# Antibody Fv variants against proteinase inhibitor I13

Target, proteinase inhibitor I13 from Mesangiospermae: MFFNKQARMSTDCQGKSSWPELVGARGEAAATRIEEENPRVDAIVVVEGRDSVITDFRCDRVWVWVNSNGVVVRRPFIG

Starting Fv, numbered sequentially along each chain: VH: EVQLVQSGAEVKKPGASVKVSCKASGYTITDFAIHWVRQAPGQGLEWIGYIYPVNGVTTYRRKFQGRVTMTADTSTSTVYMELSSLRSEDTAVYYCAREDLYPYAFGYWGQGTLVTVSS VL: DVQVTQSPSSLSASVGDRVTITCRSSQSLSNGDGNNYLSWYLHKPGKAPQLLIYEASNRASGVPDRFSGSGSGTDFTLTISSLQPEDFATYYCQQYYGLLSTFGQGTKVEIK

Backbone model:
């Protein structure tokens, strides 16, 4: 039983839904690549420890979590 | 069913290298990172690092930088961790672990591989 | 590196007791969205670790209700509301803020 956004995403959302290959990349480049690979989503760069995000689930959104140096620190995925 | 099956126990001399394998099944290996964690006798769990098999990106804890190499062979769904310049304090059980759906929450583990370093 | 420190290092308790274990971090594990990047694991000799709690307070699938996690920022607690014989184990917290993860030193829970 899954209680997280990934489980819900795998049943409802269309297209590529996870980008593990972008961990360690620059956040802006990662966001651009995500939107190129799935045109249905907006990829939004957010800085860990600085930014707040809405906690709802959406099939048209990917949070791109970066550290203070702008480097992706978590696997981006739809949610 | 997600499974991670590791290679068997190893006995090594100081200064040698060891390469432990972790074969994944029940999911697409390129979808998640594989992390490595060890436990030395009488000690706690110690995170070593991870590899993303999709692109080979790795991150290692600083104390292992220069001695550890993680690689992946996606055609066989297998990840490897090689630790070089072995010392007696590297004696430990080495685990591979896969993230659950959230990053860094390790819901799936291999059975562990005992590596013994003795003169 | 972010350090996490558990207390106590060991404890003895009876079946049915309420057990609490604490984990303190050298820096905040919270981001700006209210999540806390801390997990708890159970580990028995000869077995792989088992995930109990992720993001400070969420029980992993299949984990009994008696296990709960709480806390935020730098101070976290794992609670076992009514200790069972199978809960004899060593418990670890794990921080995963950013790219580098660390585990606490462990807390050994012994059944009296």
């Amino acid at each position: 039983m899954f209680f997280n956004k990934q489980a819900r995403m795998s049943t409802d959302c269309q297209g590529k839904s996870s980008w593990p290959e972008l961990v360690g990349a620059r956040g802006e480049a990662a966001a651009t690549r995500i939107e190129e690979e799935n045109p249905r989503v907006d990829a939004i760069v957010v800085v860990e420890g600085r930014d707040s995000v809405i906690t709802d689930f959406r099939c048209d959104r990917v949070w791109v979590w970066v550290n203070s140096n702008g480097v992706v620190v978590r696997r981006p995925f739809i949610g | 069913e997600v499974q991670l099956v590791q290679s068997g126990a190893e006995v090594k001399k100081p200064g040698a290298s060891v390469k432990v394998s972790c074969k994944a099944s029940g999911y697409t290996i390129t979808d998640f990172a594989i992390h490595w964690v060890r436990q030395a006798p009488g000690q706690g769990l110690e995170w070593i690092g991870y590899i993303y098999p999709v692109n080979g990106v790795t991150t290692y804890r600083r104390k292992f930088q220069g001695r550890v190499t993680m690689t992946a062979d996606t055609s066989t769904s297998t990840v490897y961790m090689e630790l070089s310049s072995l010392r007696s304090e590297d004696t430990a059980v080495y685990y591979c672990a896969r993230e659950d759906l959230y990053p860094y929450a390790f819901g799936y583990w291999g059975q562990g591989t005992l590596v013994t370093v003795s003169s | 590196d972010v350090q996490v420190t558990q207390s106590p290092s060991s404890l003895s308790a009876s079946v049915g007791d309420r057990v609490t274990i604490t984990c303190r971090s050298s820096q905040s594990l919270s981001n700006g969205d209210g999540n806390n990047y801390l997990s708890w694991y159970l580990h028995k000799p000869g077995k792989a670790p088992q995930l109990l709690i992720y993001e400070a307070s969420n029980r992993a699938s299949g984990v009994p209700d008696r296990f709960s996690g709480s806390g935020s920022g730098t101070d976290f607690t794992l609670t076992i509301s009514s200790l069972q014989p199978e809960d004899f184990a060593t418990y670890y917290c794990q921080q995963y803020y950013g790219l580098l993860s660390t585990f606490g030193q462990g807390t050994k829970v012994e059944i009296k």

All structures and binding effects were computed, not measured, and may be mistaken.

## Heavy-chain loops, CDR-L1 and CDR-L3

For binding to the target, heavy V54->R and N55->Y with light G98->N were predicted to be detrimental. In the starting design, heavy V54 lay against target P20 and E21, and heavy N55 hydrogen-bonded to the E21 backbone. Larger side chains may have crowded this patch, but the variant could not be placed reliably. The start remained the working design.

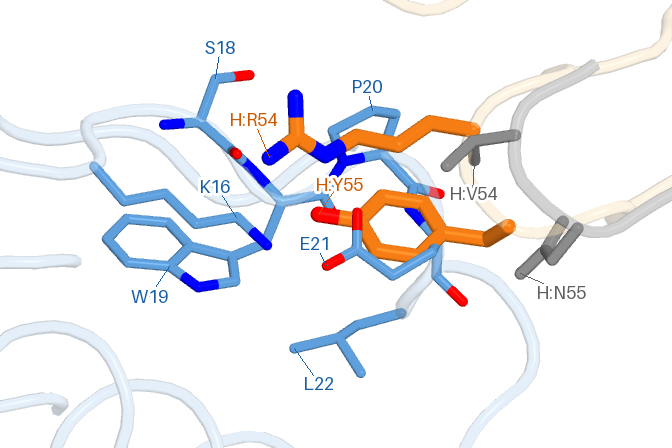
Heavy N55->Y and V54->R on the earlier pose near target P20 and E21, with old side chains gray, new ones orange and target residues blue. Each close-up shows one of several predicted models, with close polar atoms joined by dashes; the text goes by what most predictions agree on, which may be fewer bonds.

With heavy L101->P and light Y37->F in place, predicted binding was far weaker than for the working design. Heavy L101 had touched target Q6 and made a backbone hydrogen bond to R75, while light Y37 rested on target R74. The edits removed a backbone NH and a hydroxyl, but no dependable structure showed whether either loss mattered.

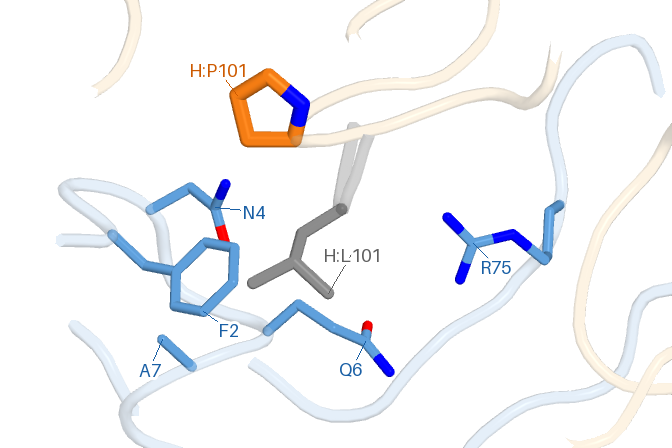
Heavy L101->P on the earlier pose, near target Q6 and R75.

Light G98->T and L99->S pushed predicted binding sharply upward. Light S99 kept the leucine's contact with target V73 and added backbone and side-chain hydrogen bonds to target E48, whereas light T98 only grazed the surface. The pose shifted: heavy Y52 and N55 gained bonds to the target backbone at R75 and V23, respectively, and light Y37 left target R74. A small hydroxyl plausibly suited the E48 carboxylate, although neither edit was tested alone. This variant became the working design.

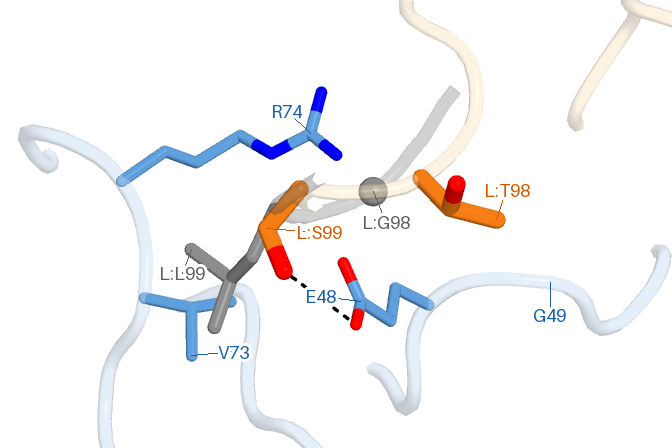
Light L99->S and G98->T near target E48 and V73, with the old binder laid onto the new pose.

Our calculations indicated that heavy Y50->L with light N31->D and S61->L disfavored complex formation. Leucine could not reproduce the hydrogen bond from heavy Y50 to the target V73 backbone. Light D31 touched target S52 without the former backbone bond, and light position 61 had no steady contact in either form. Either lost bond could explain the decline.

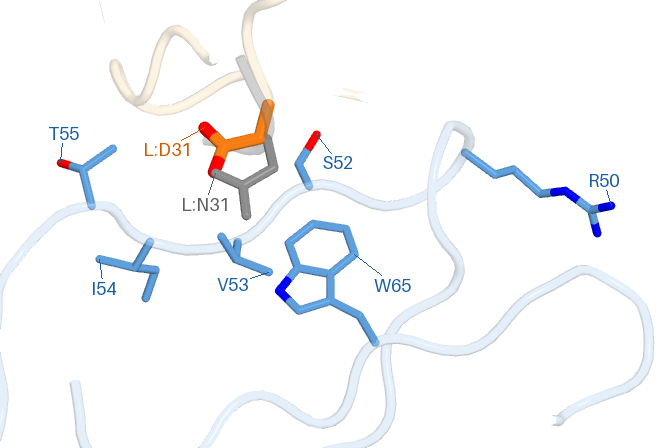
Light N31->D beside target S52 and V53.

For binding to the target, heavy Y102->Q with light R59->N and T98->N was computed to be detrimental. Heavy Q102 still met target F77, light N98 remained as peripheral as the threonine, and light position 59 lost only a glancing contact with target M1. The contacts offered no clear explanation.

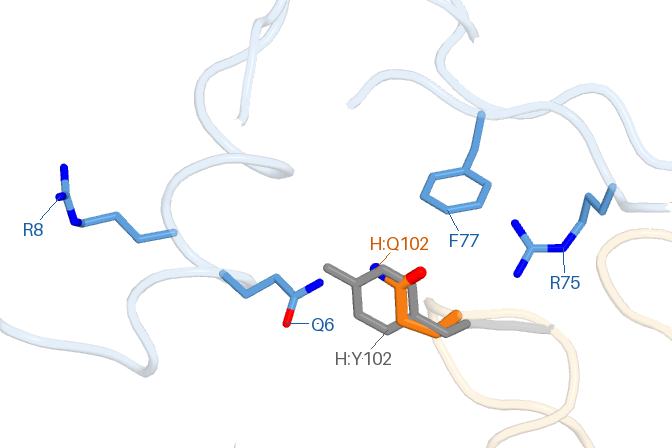
Heavy Y102->Q beside target Q6 and F77.

With heavy F32->Y and light Y97->R in place, modelled binding was weaker than for the working design. The ring at heavy 32 stayed against target R75. Light R97 preserved the contacts with target G49 and R74 and added a bond to the G49 backbone. Positive charge near target R74 may have been costly, since neither position lost a contact.

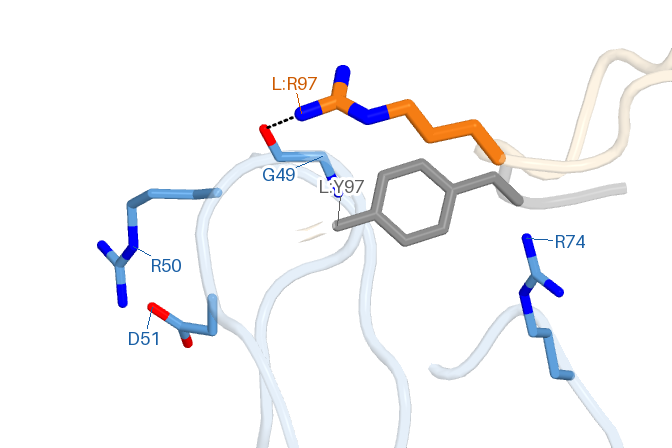
Light Y97->R beside target G49 and R74.

Light D33->F and S99->K drove predicted binding steeply downward. Light D33 had only brushed target I54, whereas light S99 had hydrogen-bonded to target E48. Lysine may have been too long for that arrangement despite its complementary charge, but the variant gave no reliable pose and the phenylalanine could also have contributed.

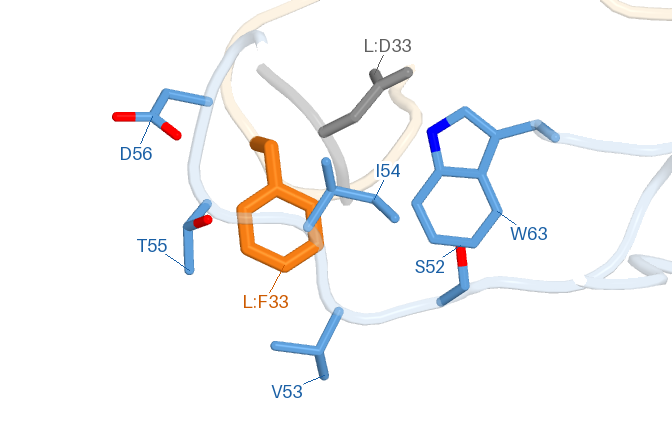
Light D33->F on the earlier pose, near target V53 and I54.

## CDR-H3 and the light-chain loops

Our calculations indicated that heavy L101->P and P103->S with light G32->Y favored complex formation. Heavy P101 retained the backbone bond to target R75, presumably through its carbonyl. Heavy S103 gave up close packing against target R74 and F77, while heavy Y104 settled onto F77 and light T98 onto target E48. Light Y32 merely skimmed target V53 to T55. Repacking of CDR-H3 may explain the gain, and the earlier setback with heavy P101 probably reflected light Y37->F or the different background. All three edits entered the working design.

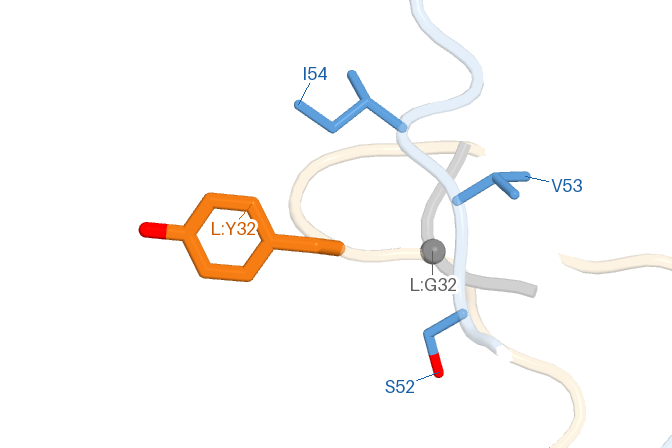
Light G32->Y beside target S52, V53 and I54.

For binding to the target, heavy E99->R and light Y97->F were predicted to be severely detrimental. Heavy E99 had formed a salt bridge with target R75, and light Y97 had lain against target G49. No trustworthy pose emerged. Charge reversal opposite R75 was a likely cause, though the lost tyrosine hydroxyl was not assessed separately.

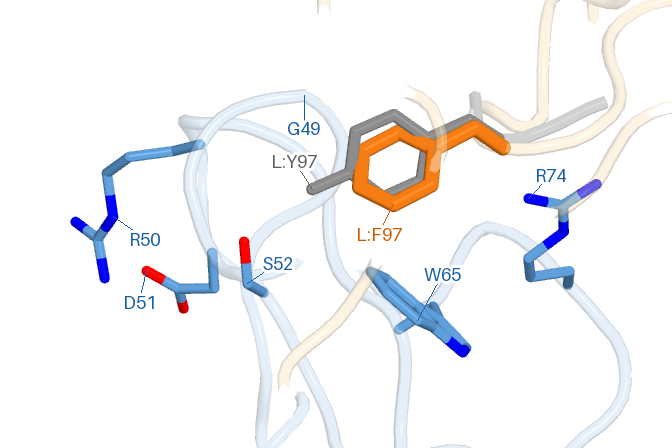
Light Y97->F on the earlier pose, near target G49 and R74.

With heavy Y102->L and light Y96->P in place, computed binding fell far below that of the working design. Heavy Y102 had covered target K5, Q6 and M9, whereas leucine reached K5 and F77. Light P96 kept its backbone bond to target R74. Elsewhere, heavy F32 left target R75 and the heavy E99 salt bridge moved from R75 to R74, suggesting that one or both tyrosines had helped position neighboring residues.

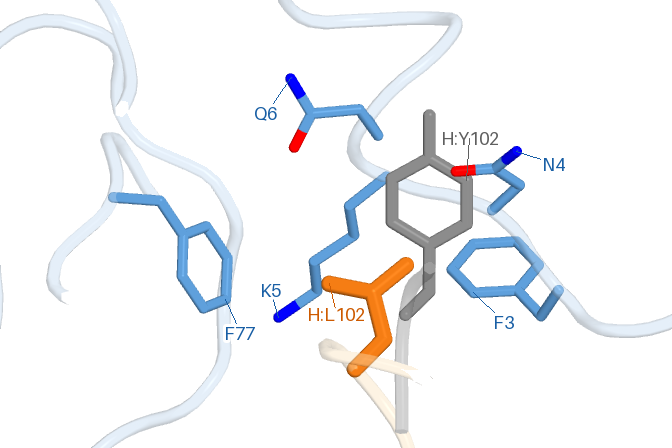
Heavy Y102->L near target K5, Q6 and F77, with the old binder laid onto the new pose.

Heavy E99->D and Y102->R with light Y32->L pushed predicted binding far downward. Aspartate kept the charge but may have been too short to reach target R75, and arginine replaced a ring beside target K5 with a like charge. Light Y32 had made only marginal contact. Without a reliable structure, these explanations remained tentative.

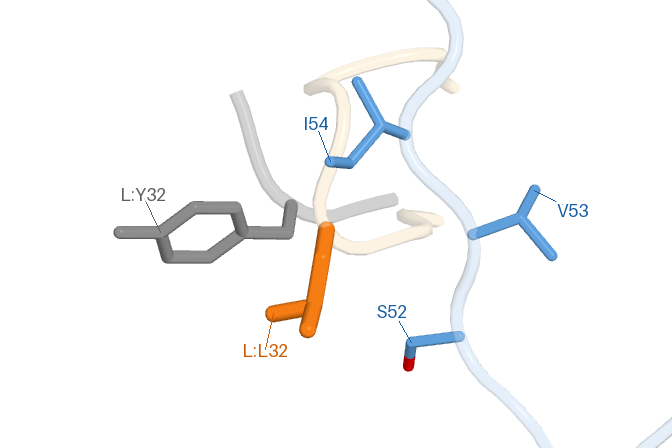
Light Y32->L on the earlier pose, near target V53 and I54.

Our calculations indicated that heavy P101->E with light Y32->G and S61->F favored complex formation. Heavy E101 kept the backbone bond to target R75 without forming a salt bridge, and neither edited light residue contacted the target steadily. In a shifted pose, however, light N31 bonded to the target R50 backbone and met D51, while light N35 paired backbone to backbone with target V53. Restoring glycine may have let CDR-L1 settle closer, although its effect was not isolated. This variant became the working design.

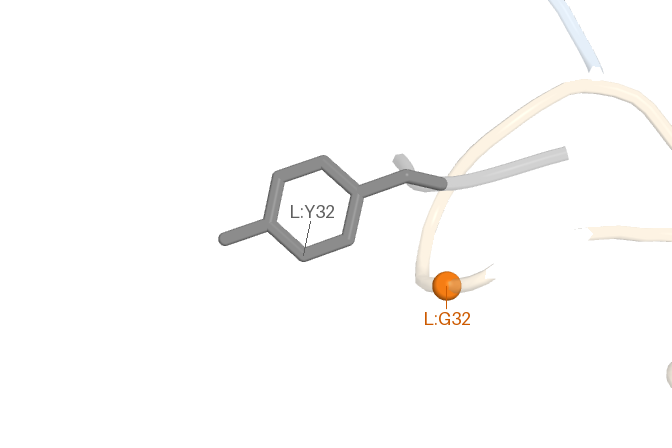
Light Y32->G, with the old binder laid onto the new pose and no target residue near enough to draw.

## CDR-H2 and the other contact loops

For binding to the target, heavy Y52->Q with light N35->H and S99->F was predicted to be highly detrimental. Heavy Y52 had spanned target P20, V23, R74 and R75 and bonded to the R75 backbone, but glutamine touched only V23. Light H35 lost the backbone pairing with target V53, and light F99 lacked the hydroxyl that had engaged target E48. Each loss could have contributed.

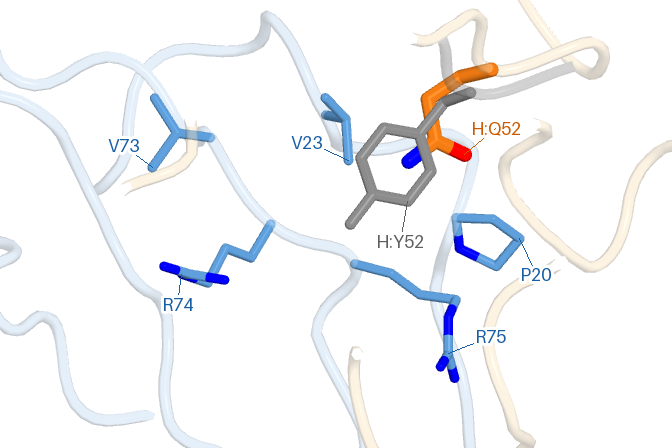
Heavy Y52->Q among target P20, V23, R74 and R75.

With heavy T30->L, Y52->E and N55->R in place, expected binding was much weaker than for the working design. Heavy T30 had hardly reached the target, but the other edits removed the broadly packed ring and the amide that bonded to the target backbone at E21 and V23. Flexible charged side chains were probably poor substitutes, though the complex could not be modelled with confidence.

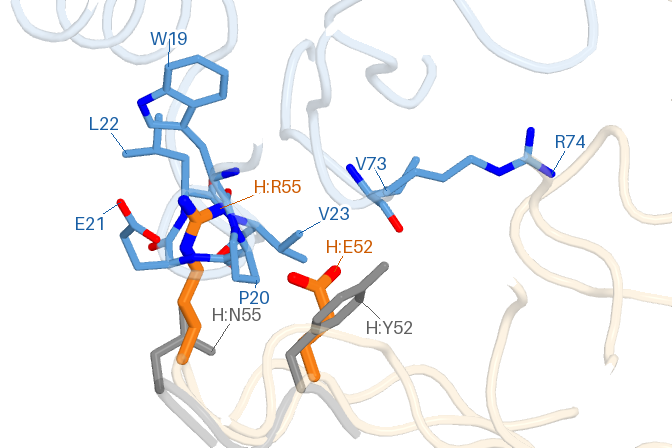
Heavy Y52->E and N55->R on the earlier pose, near target P20, E21 and V23.

Heavy D31->G and Y52->I with light G34->R sent predicted binding sharply downward. Heavy I52 met target V23 and V73 but no longer R75, and heavy position 31 stayed peripheral. The pose shifted, giving light R34 a backbone bond to target T55 while heavy Y50 lost its bond to target V73 and heavy V54 left target P20 and E21. Hydrophobicity alone appeared insufficient at heavy 52.

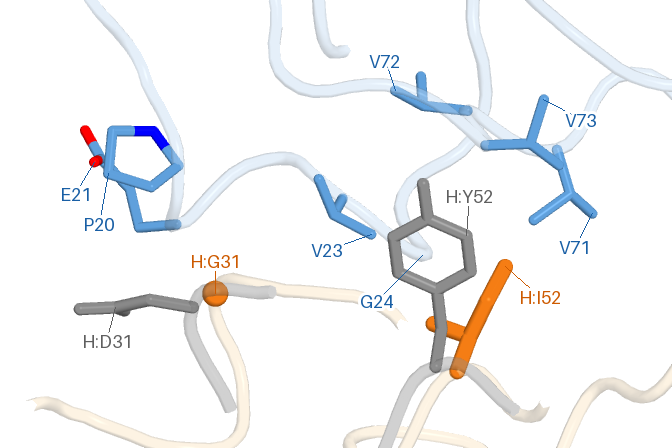
Heavy Y52->I and D31->G near target P20, V23 and V73, with the old binder laid onto the new pose.

Our calculations indicated that heavy V57->L with light Q27->Y and N35->R disfavored complex formation. Heavy L57 still touched target V23, light Y27 bonded to the target G49 backbone, and light R35 added bonds to the target backbone at I54 and D56. However, this arginine approached the like charge of target R61, heavy Y52 left target P20, and heavy N55 lost its bond to target E21. These costs apparently outweighed the new bonds.

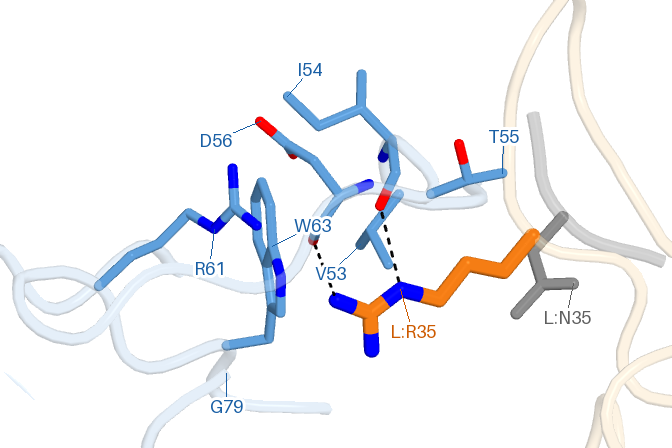
Light N35->R beside target I54, D56 and R61.

For binding to the target, heavy Y52->D, E99->Y and S103->D were computed to be strongly detrimental. Heavy S103 had made little contact, but the other edits removed both a ring and a salt bridge from target R75. No credible pose was obtained, and the new carboxylates seemingly could not compensate.

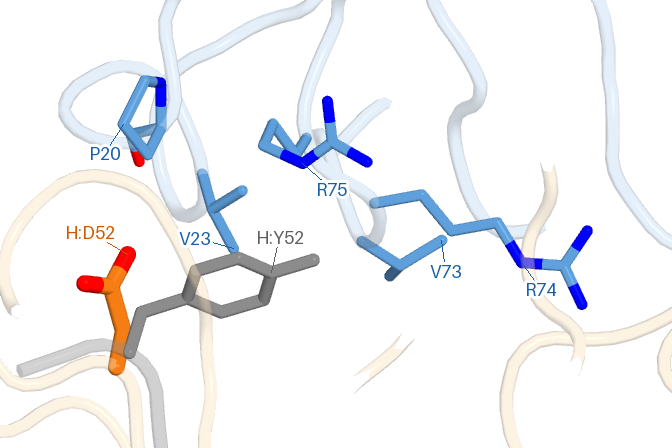
Heavy Y52->D on the earlier pose, near target R74 and R75.

## The complete interface

The best design carried heavy L101->E and P103->S with light S61->F, G98->T and L99->S. It was predicted to bind far better than the start, through a confidently modelled interface.

Its sequence: VH: EVQLVQSGAEVKKPGASVKVSCKASGYTITDFAIHWVRQAPGQGLEWIGYIYPVNGVTTYRRKFQGRVTMTADTSTSTVYMELSSLRSEDTAVYYCAREDEYSYAFGYWGQGTLVTVSS VL: DVQVTQSPSSLSASVGDRVTITCRSSQSLSNGDGNNYLSWYLHKPGKAPQLLIYEASNRAFGVPDRFSGSGSGTDFTLTISSLQPEDFATYYCQQYYTSLSTFGQGTKVEIK

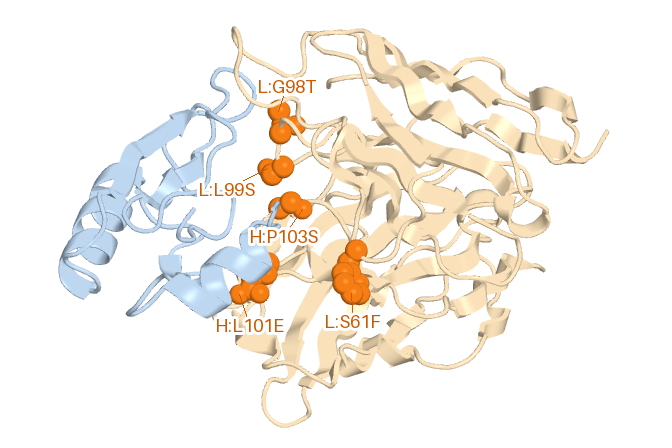
The whole final complex, with the target pale blue, the binder pale orange and side chains differing from the start as orange spheres.

The predictions favored enclosing target R75 with a glutamate at heavy 99, aromatic rings at heavy 32 and 52, and backbone bonds from heavy 100 and 101. Tyrosines at heavy 102 and 104 covered target F77. The target patch from P20 to V23 suited compact side chains, namely valines at heavy 54 and 57 and asparagine at heavy 55, while heavy Y50 bonded to the target V73 backbone.

On the light chain, they favored small hydroxyl residues at 98 and 99 beside target E48, with light N31, N35, Y37 and Y97 hydrogen-bonding along target G49 to V53. They disfavored variants that replaced heavy Y52, E99 or Y102, enlarged light S99, or brought arginine near the target's basic residues. Because the edits always came in combination, these single-position preferences remained inferences.